Tuning a minibinder against a Jannaschia histidine phosphatase

The target, a Jannaschia protein of the histidine phosphatase superfamily (Branch 1): MRLILLRHAKSSWDARDQDDFDRPLNKRGRNAAPKIGKWIAEHADPDTILVSSAARTRETWDLLGLSGTPSFRDDLYHADAVTIRRALPGAGCVLVIGHNPGIGIAAEAFAETPPDHPDFYRYPTAACTILDFDNGPDWRKGRVAGFAVPRDLDG

The starting binder, 88 residues long: MEEVLEKLDEVEEEIEEDPAREKYEEYVEYWRRQVRIYEENIDSEDGEEIAEELIESAKEFFRYVKDMKDAIAEAVEELIEILEELFQ

Predicted starting complex, target first:
Amino acid sequence: MRLILLRHAKSSWDARDQDDFDRPLNKRGRNAAPKIGKWIAEHADPDTILVSSAARTRETWDLLGLSGTPSFRDDLYHADAVTIRRALPGAGCVLVIGHNPGIGIAAEAFAETPPDHPDFYRYPTAACTILDFDNGPDWRKGRVAGFAVPRDLDG
Amino acid sequence: MEEVLEKLDEVEEEIEEDPAREKYEEYVEYWRRQVRIYEENIDSEDGEEIAEELIESAKEFFRYVKDMKDAIAEAVEELIEILEELFQ
């Protein structure tokens, strides 16, 4: 099984009365999402795509440029790490697009050995971890195949 | 940073008294970790970015809970005020 854990790209704070669920990406986020999408495509072809139903996670998916049909999930909106784990199938290539702190905690909790990257523990917007499992997704059993943030991909 | 840590203790107390406390506990743990990472990077170019992320996370959580959890939301709003004053 390959698991891809992506935090949504940077969101906007421009609308003062806007509900959190409806906050869109900002310009920086919209520029970053295609870069992370290209990086994901170089490593994987997800067959299960689980996306929080919030505006910013949906917009991140749209801008990744990946093929496939997402499942938009209300239960992934502000989901904790345990909820994210419970949502996963036991096999295949799975992309999850979610929110901190749950998505970052999940990435750390799955990893057998954390990547040697200074940003892994703060898990900034559009941070992405790729994990490989022999026997489905278990805590501390994922081998980190890659980790990237958008500034790693500025070329 | 003592004032931030004291306010985090207060937010944690409000969360612990809430029937849904398990749902929110990860936020306080995350914020405590971000404070520590900030302190380890205060002299680097990443420090400002970490501080911005901490404030944005607290604001995101505030907007998420403000209509449902008055006591938690009030404590988090005070945390945001302290963070914004500290990082100006």
């Amino acid at each position: 099984m390959r698991l891809i854990l992506l935090r949504h790209a940077k969101s906007s704070w421009d609308a003062r009365d806007q509900d959190d669920f409806d906050r869109p990406l900002n310009k920086r986020g919209r520029n970053a999402a295609p870069k992370i999408g290209k990086w994901i495509a170089e490593h994987a072809d997800p067959d299960t795509i689980l996306v929080s139903s919030a505006a910013r996670t949906r917009e991140t998916w749209d801008l990744l440029g990946l093929s496939g049909t997402p499942s938009f999930r209300d239960d992934l909106y502000h989901a904790d790490a345990v909820t994210i784990r419970r949502a996963l199938p036991g096999a295949g290539c799975v992309l999850v697009i979610g929110h901190n702190p749950g998505i970052g905690i999940a990435a750390e909790a799955f990893a057998e050995t954390p990547p040697d990257h200074p940003d892994f523990y703060r898990y900034p917007t559009a941070a992405c971890t790729i994990l490989d499992f022999d026997n489905g997704p278990d805590w501390r059993k994922g081998r980190v195949a890659g980790f990237a943030v958008p500034r790693d991909l500025d070329g | 940073m003592e004032e931030v840590l004291e306010k985090l203790d207060e937010v944690e107390e409000e969360i612990e008294e809430d029937p849904a406390r398990e749902k929110y506990e990860e936020y306080v743990e995350y914020w405590r970790r971000q404070v520590r990472i900030y302190e380890e990077n205060i002299d680097s170019e990443d420090g400002e970015e970490i501080a911005e992320e901490l404030i944005e996370s607290a604001k995101e959580f505030f907007r998420y809970v403000k209509d449902m959890k008055d006591a938690i939301a009030e404590a988090v709003e005070e945390l945001i005020e302290i963070l914004e004053e500290l990082f100006q």

The target site mixes positive side chains (Lys10, Arg23, Arg56, Arg122, Arg151) and acidic ones (Asp20, Asp80, Glu108) with packing surfaces at Trp13, Tyr77, His78, Pro101 and Tyr121. The binder meets it with helices 2 and 3. All structures here are computed, and each outcome comes from scoring the modelled interface, not from measurement.

What does Glu25Leu/Tyr30Met do in the binder's helix 2?

Result: The mutant is predicted to bind better and becomes the working design. Met30 gives up the tyrosine's hydrogen bond to target Asn100 but still rests against target Pro101, a reasonable partner for a flexible, nonpolar side chain. Position 25 makes no lasting contact either way. Binder Arg33 gains a hydrogen bond to the backbone of target Tyr121.

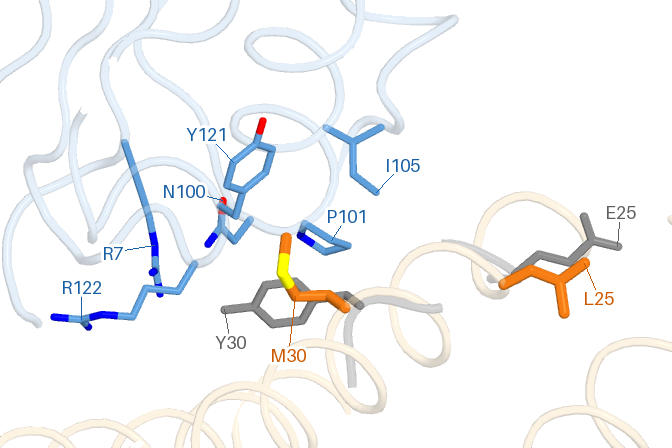
Tyr30Met and Glu25Leu, with old side chains gray, new ones orange, and target residues including Asn100 and Pro101 blue. In every panel, a dashed line is a polar contact in that particular model; the discussion ignores those that don't recur across predictions.

How does Ile37Val/Glu53Gln fare?

Result: The modelled interaction gets much weaker. The shorter valine loses its packing against target Arg122, while glutamine reduces a salt bridge with that arginine to a hydrogen bond. Either change could contribute.

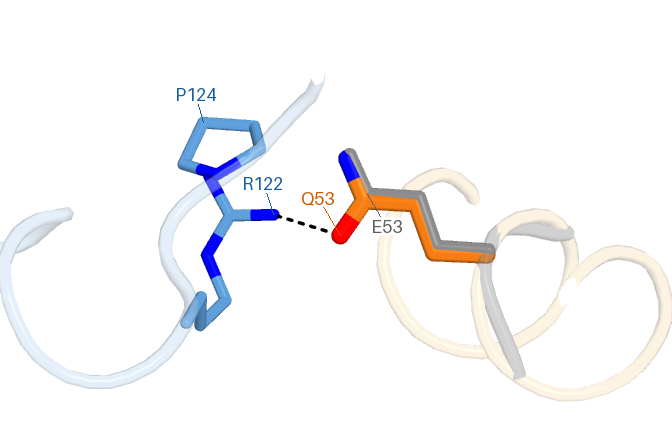
Glu53Gln beside target Arg122 and Pro124.

What about Glu26Arg/Tyr27Leu/Glu60Lys?

Result: It is far inferior by the score, and cannot be placed reliably on the target. In the working design, Glu26 and Tyr27 hydrogen-bond to target Ala81 and His78, respectively, and Glu60 pairs with target Arg23 and Arg56. Those arginines would probably repel a lysine.

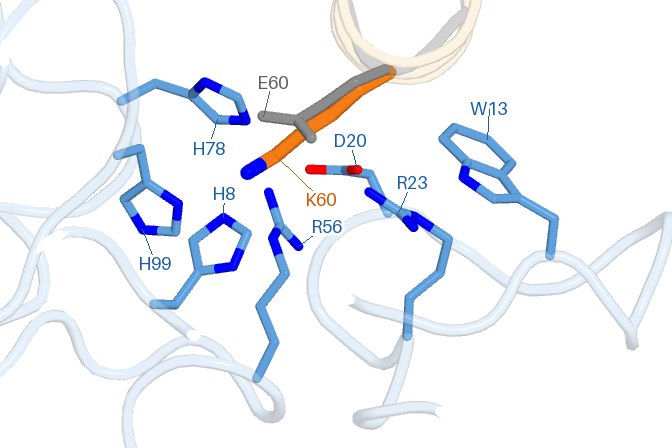
Glu60Lys overlaid on the working design's pose, near target Arg23 and Arg56.

What follows from Ile37Leu/Tyr64Glu?

Result: Predicted binding is much worse. Leu37 still lies against target Arg122, but where Tyr64 covers target Tyr77 and His78, glutamate reaches only His78. Binder Glu60 also loses its salt bridge to target Arg56. New salt bridges elsewhere apparently cannot compensate.

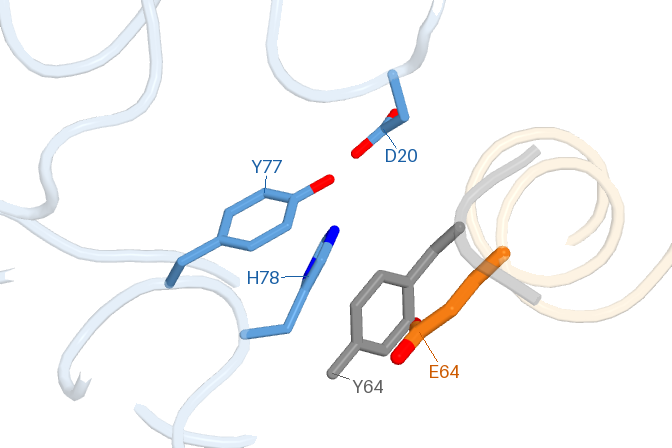
Tyr64Glu with target Asp20, Tyr77 and His78.

What happens with Asp9Ser/Met68Arg?

Result: This pair is expected to enhance affinity and is carried forward. Neither position, in helices 1 and 3, holds a target contact before or after. Binder Lys23 gains a hydrogen bond to the backbone of target His78, but the contacts offer no direct explanation.

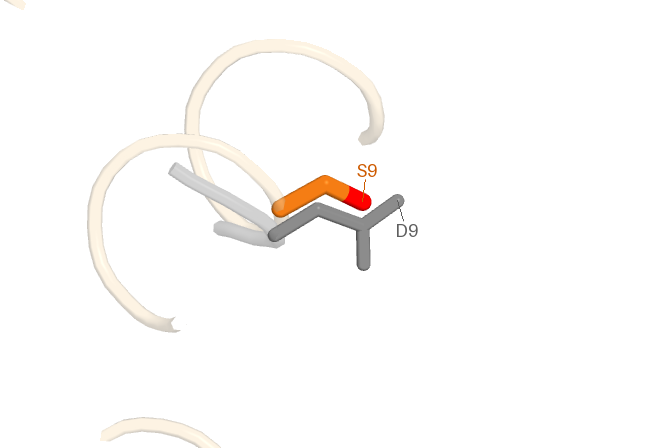
Asp9Ser, with no target residue close enough to draw.

How does Glu29Ile/Gln34Val/Glu53Gln compare?

Result: The modelled interaction gets stronger, and all three mutations join the working design. Gln53 trades the salt bridge to target Arg122 for packing and hydrogen bonds to its side chain and backbone; an amide can both donate and accept. Val34 grazes that arginine, and position 29 loses a faint contact with target Ile105. Binder Ile37 now also reaches target Tyr121, and binder Glu52 pairs with target Lys10. Since Glu53Gln scores poorly alongside Ile37Val, its company seems to matter.

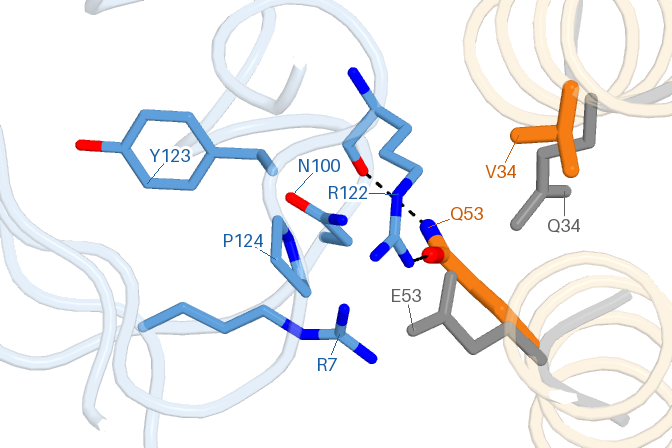
Glu53Gln and Gln34Val near target Arg122, Tyr123 and Pro124.

What is the effect of Ile37Ser/Asp46Asn/Lys59Glu?

Result: The mutant is predicted to bind worse. Small, polar serine loses most of the isoleucine's contact with target Tyr121 and Arg122, and Asn46 offers target Arg151 a hydrogen bond in place of a salt bridge. Position 59 stays against target Trp13.

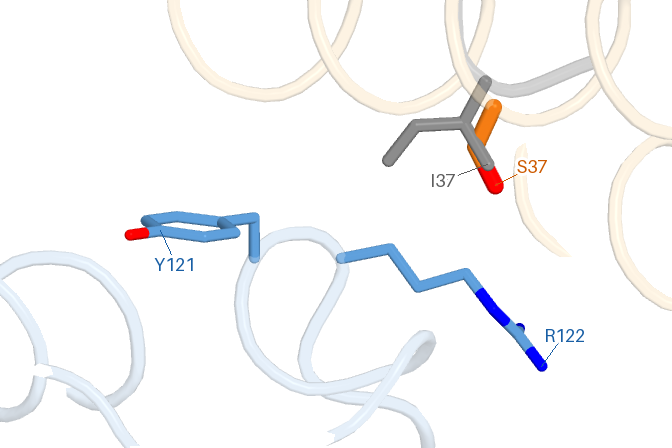
Ile37Ser beside target Tyr121 and Arg122.

And Glu22Asp/Glu49Arg/Ile50Leu?

Result: Expected affinity falls sharply. Glu49 forms salt bridges with target Arg122 and Arg151, so arginine there likely turns attraction into repulsion. Leu50 keeps its contact with target Arg122, but binder Ile37 loses its packing, and position 22 no longer brushes target Asp80.

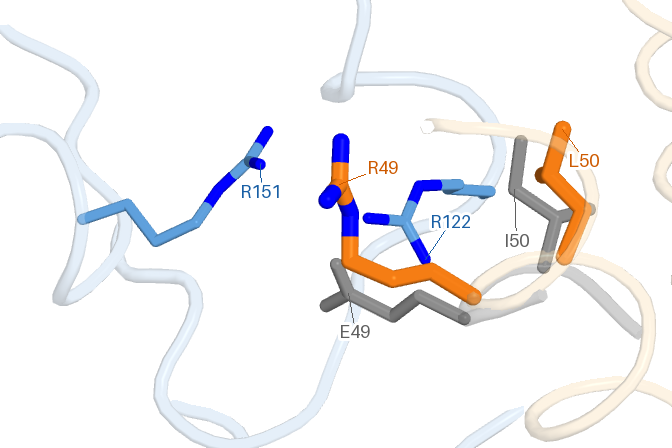
Glu49Arg and Ile50Leu with target Arg122 and Arg151.

What does Lys23Asn/Arg33Met/Glu56Gln do?

Result: It is predicted to bind far worse, with no dependable placement. Each mutation removes an interface charge. That rules out the salt bridges from Arg33 to target Glu108 and from Glu56 to target Lys10, a plausible cause.

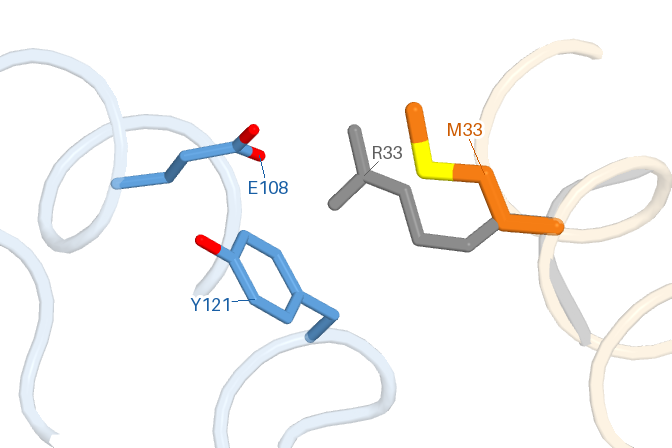
Arg33Met overlaid on the working design's pose, near target Glu108 and Tyr121.

How about Glu49Asp/Glu60Tyr?

Result: By the score it is far inferior, and its position on the target is uncertain. Aspartate keeps the charge facing target Arg122 and Arg151 but has less reach. Bulky, neutral tyrosine cannot replace Glu60's salt bridges.

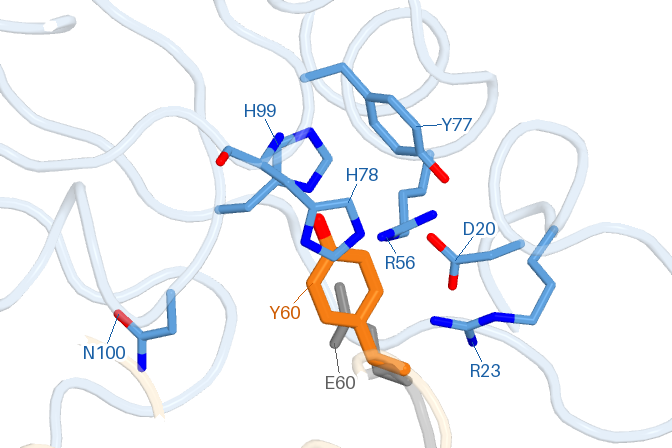
Glu60Tyr overlaid on the working design's pose, near target Arg23, Arg56 and His78.

What comes of Glu26Leu/Arg33Leu?

Result: The pair is expected to reduce affinity greatly, and no trustworthy complex emerges. Leucine side chains can supply neither Glu26's hydrogen bond to the backbone of target Ala81 nor Arg33's polar links to target Glu108 and Tyr121.

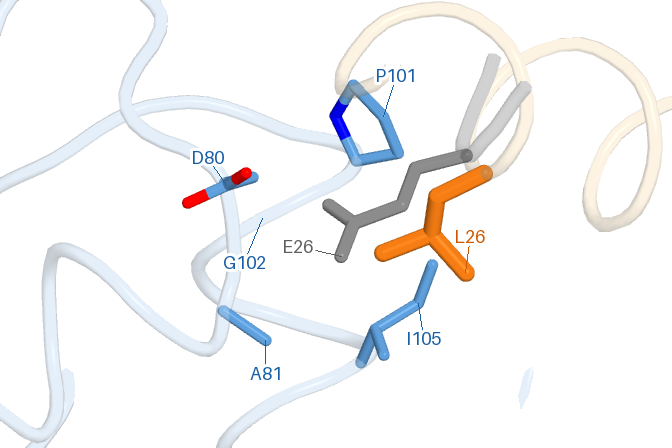
Glu26Leu overlaid on the working design's pose, near target Asp80, Ala81 and Ile105.

How does Arg33His/Val34Phe perform?

Result: The modelled interaction is much weaker. The shorter His33 loses the arginine's hold on target Glu108 and Tyr121. Phe34 settles against target Arg122, but binder Ile37 comes away from that patch, perhaps displaced by the ring.

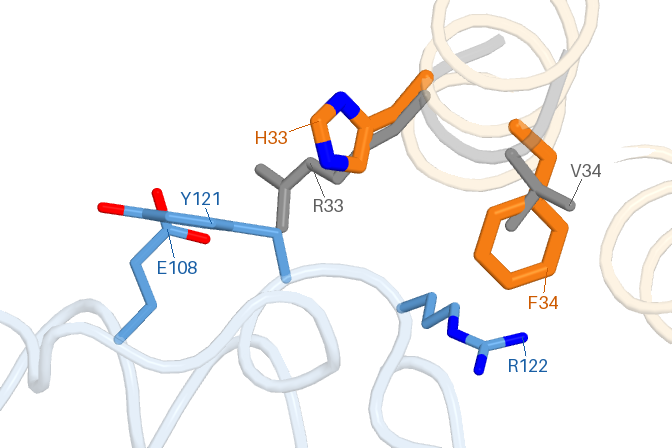
Arg33His and Val34Phe with target Glu108, Tyr121 and Arg122.

What changes with Val34Ile/Asp46Glu/Gln53His?

Result: Predicted binding drops steeply. Glu46 loses the salt bridge to target Arg151 despite keeping its charge. His53 hydrogen-bonds to target Arg122 but lacks the glutamine's backbone bond and packing. Position 34 still only skims that arginine, and binder Ile37 again loses its contacts.

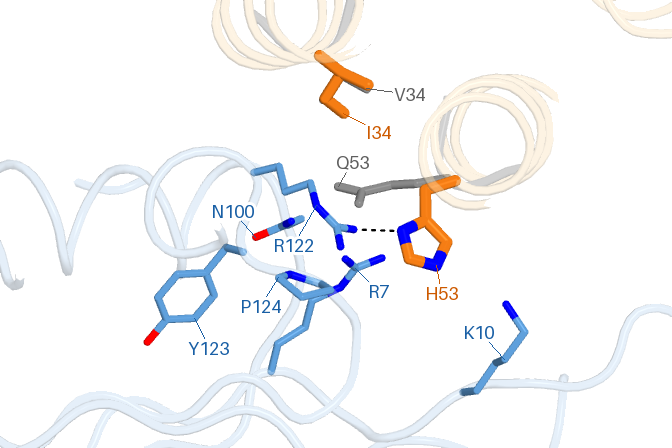
Gln53His and Val34Ile near target Arg122, Tyr123 and Pro124.

What about Glu26Trp/Arg63Tyr?

Result: Predicted binding is about the same, and the working design stays. Trp26 keeps the packing against target Pro101 and Ile105, shedding both the bond to target Ala81 and an unfavorable approach to target Asp80. Tyr63 stays on target Trp13 and loses backbone hydrogen bonds to target Ala15, Arg16 and Gln18, but removes a positive charge near target Arg23. Gains and losses may cancel.

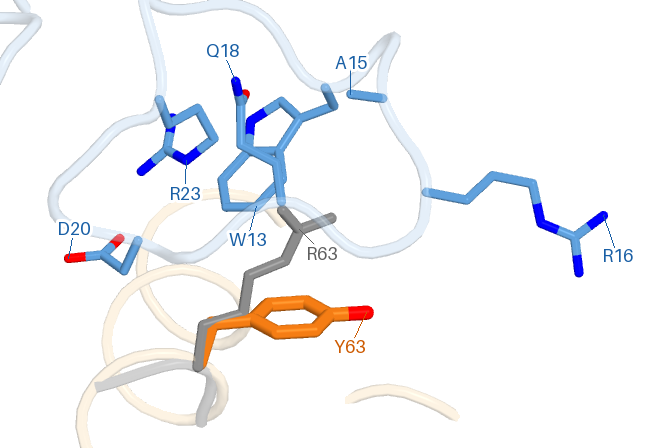
Arg63Tyr with target Trp13, Ala15, Arg16 and Gln18.

How does Lys23Arg/Glu52Tyr fare?

Result: It is inferior by the score. Arginine reproduces the lysine's contacts with target His78 and Asp80. The likelier cost is Tyr52, which swaps a salt bridge to target Lys10 for glancing contact with that lysine and target Trp13.

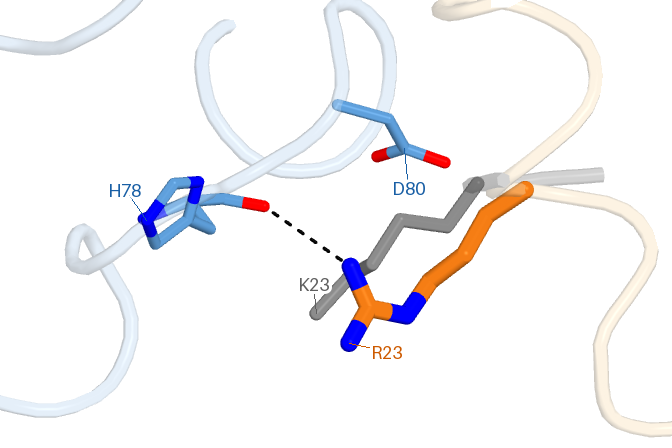
Lys23Arg beside target His78 and Asp80.

What happens with Glu26Arg/Glu60Gln?

Result: The mutant is predicted to bind much worse and finds no reliable pose. Glutamine matches Glu60's size but lacks its charge, suggesting that target Arg23 and Arg56 need an acidic partner. Arg26, unsuited to accepting a hydrogen bond from target Ala81, may share the blame.

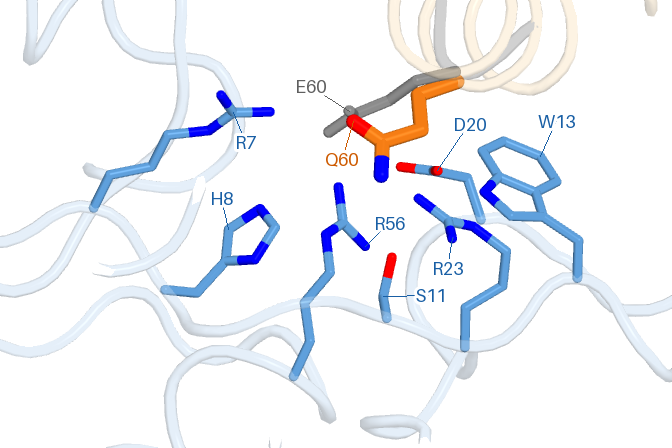
Glu60Gln overlaid on the working design's pose, near target Trp13, Arg23 and Arg56.

The best design carries Asp9Ser/Glu25Leu/Glu29Ile/Tyr30Met/Gln34Val/Glu53Gln/Met68Arg and is predicted to bind far better than the start: MEEVLEKLSEVEEEIEEDPAREKYLEYVIMWRRVVRIYEENIDSEDGEEIAEQLIESAKEFFRYVKDRKDAIAEAVEELIEILEELFQ

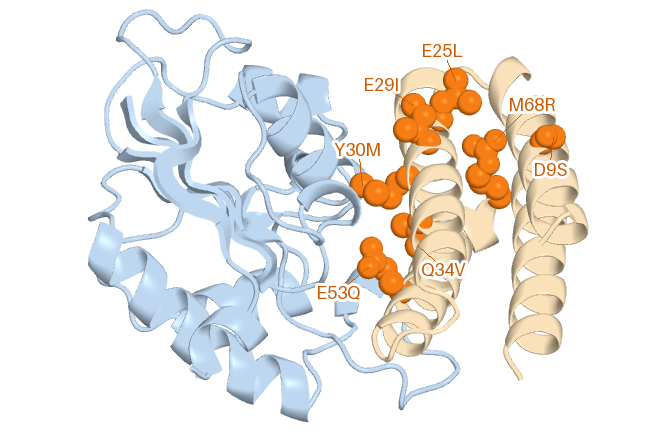
The final complex, with the target pale blue, the binder pale orange and mutated side chains as orange spheres.

For this target, the predictions favor an acidic face on binder helix 3: Asp46 and Glu49 toward target Arg151, Glu52 and Glu56 toward target Lys10, and Glu60 toward target Arg23 and Arg56. They also favor surrounding target Arg122 with Glu49's charge, Gln53's amide and the nonpolar Met30, Ile37 and Ile50. A long, positive Arg33 suits target Glu108 and Tyr121, while the aromatic Tyr27 and Tyr64 suit the region around target His78. Binder positions 26 and 63 appear more tolerant, at least of a joint change to aromatics.

The predictions discourage reversing or removing the charges at binder positions 49, 52 and 60, replacing Arg33 or Tyr64, and shrinking Ile37. Every mutant combines several changes, so these preferences for individual positions remain inferences.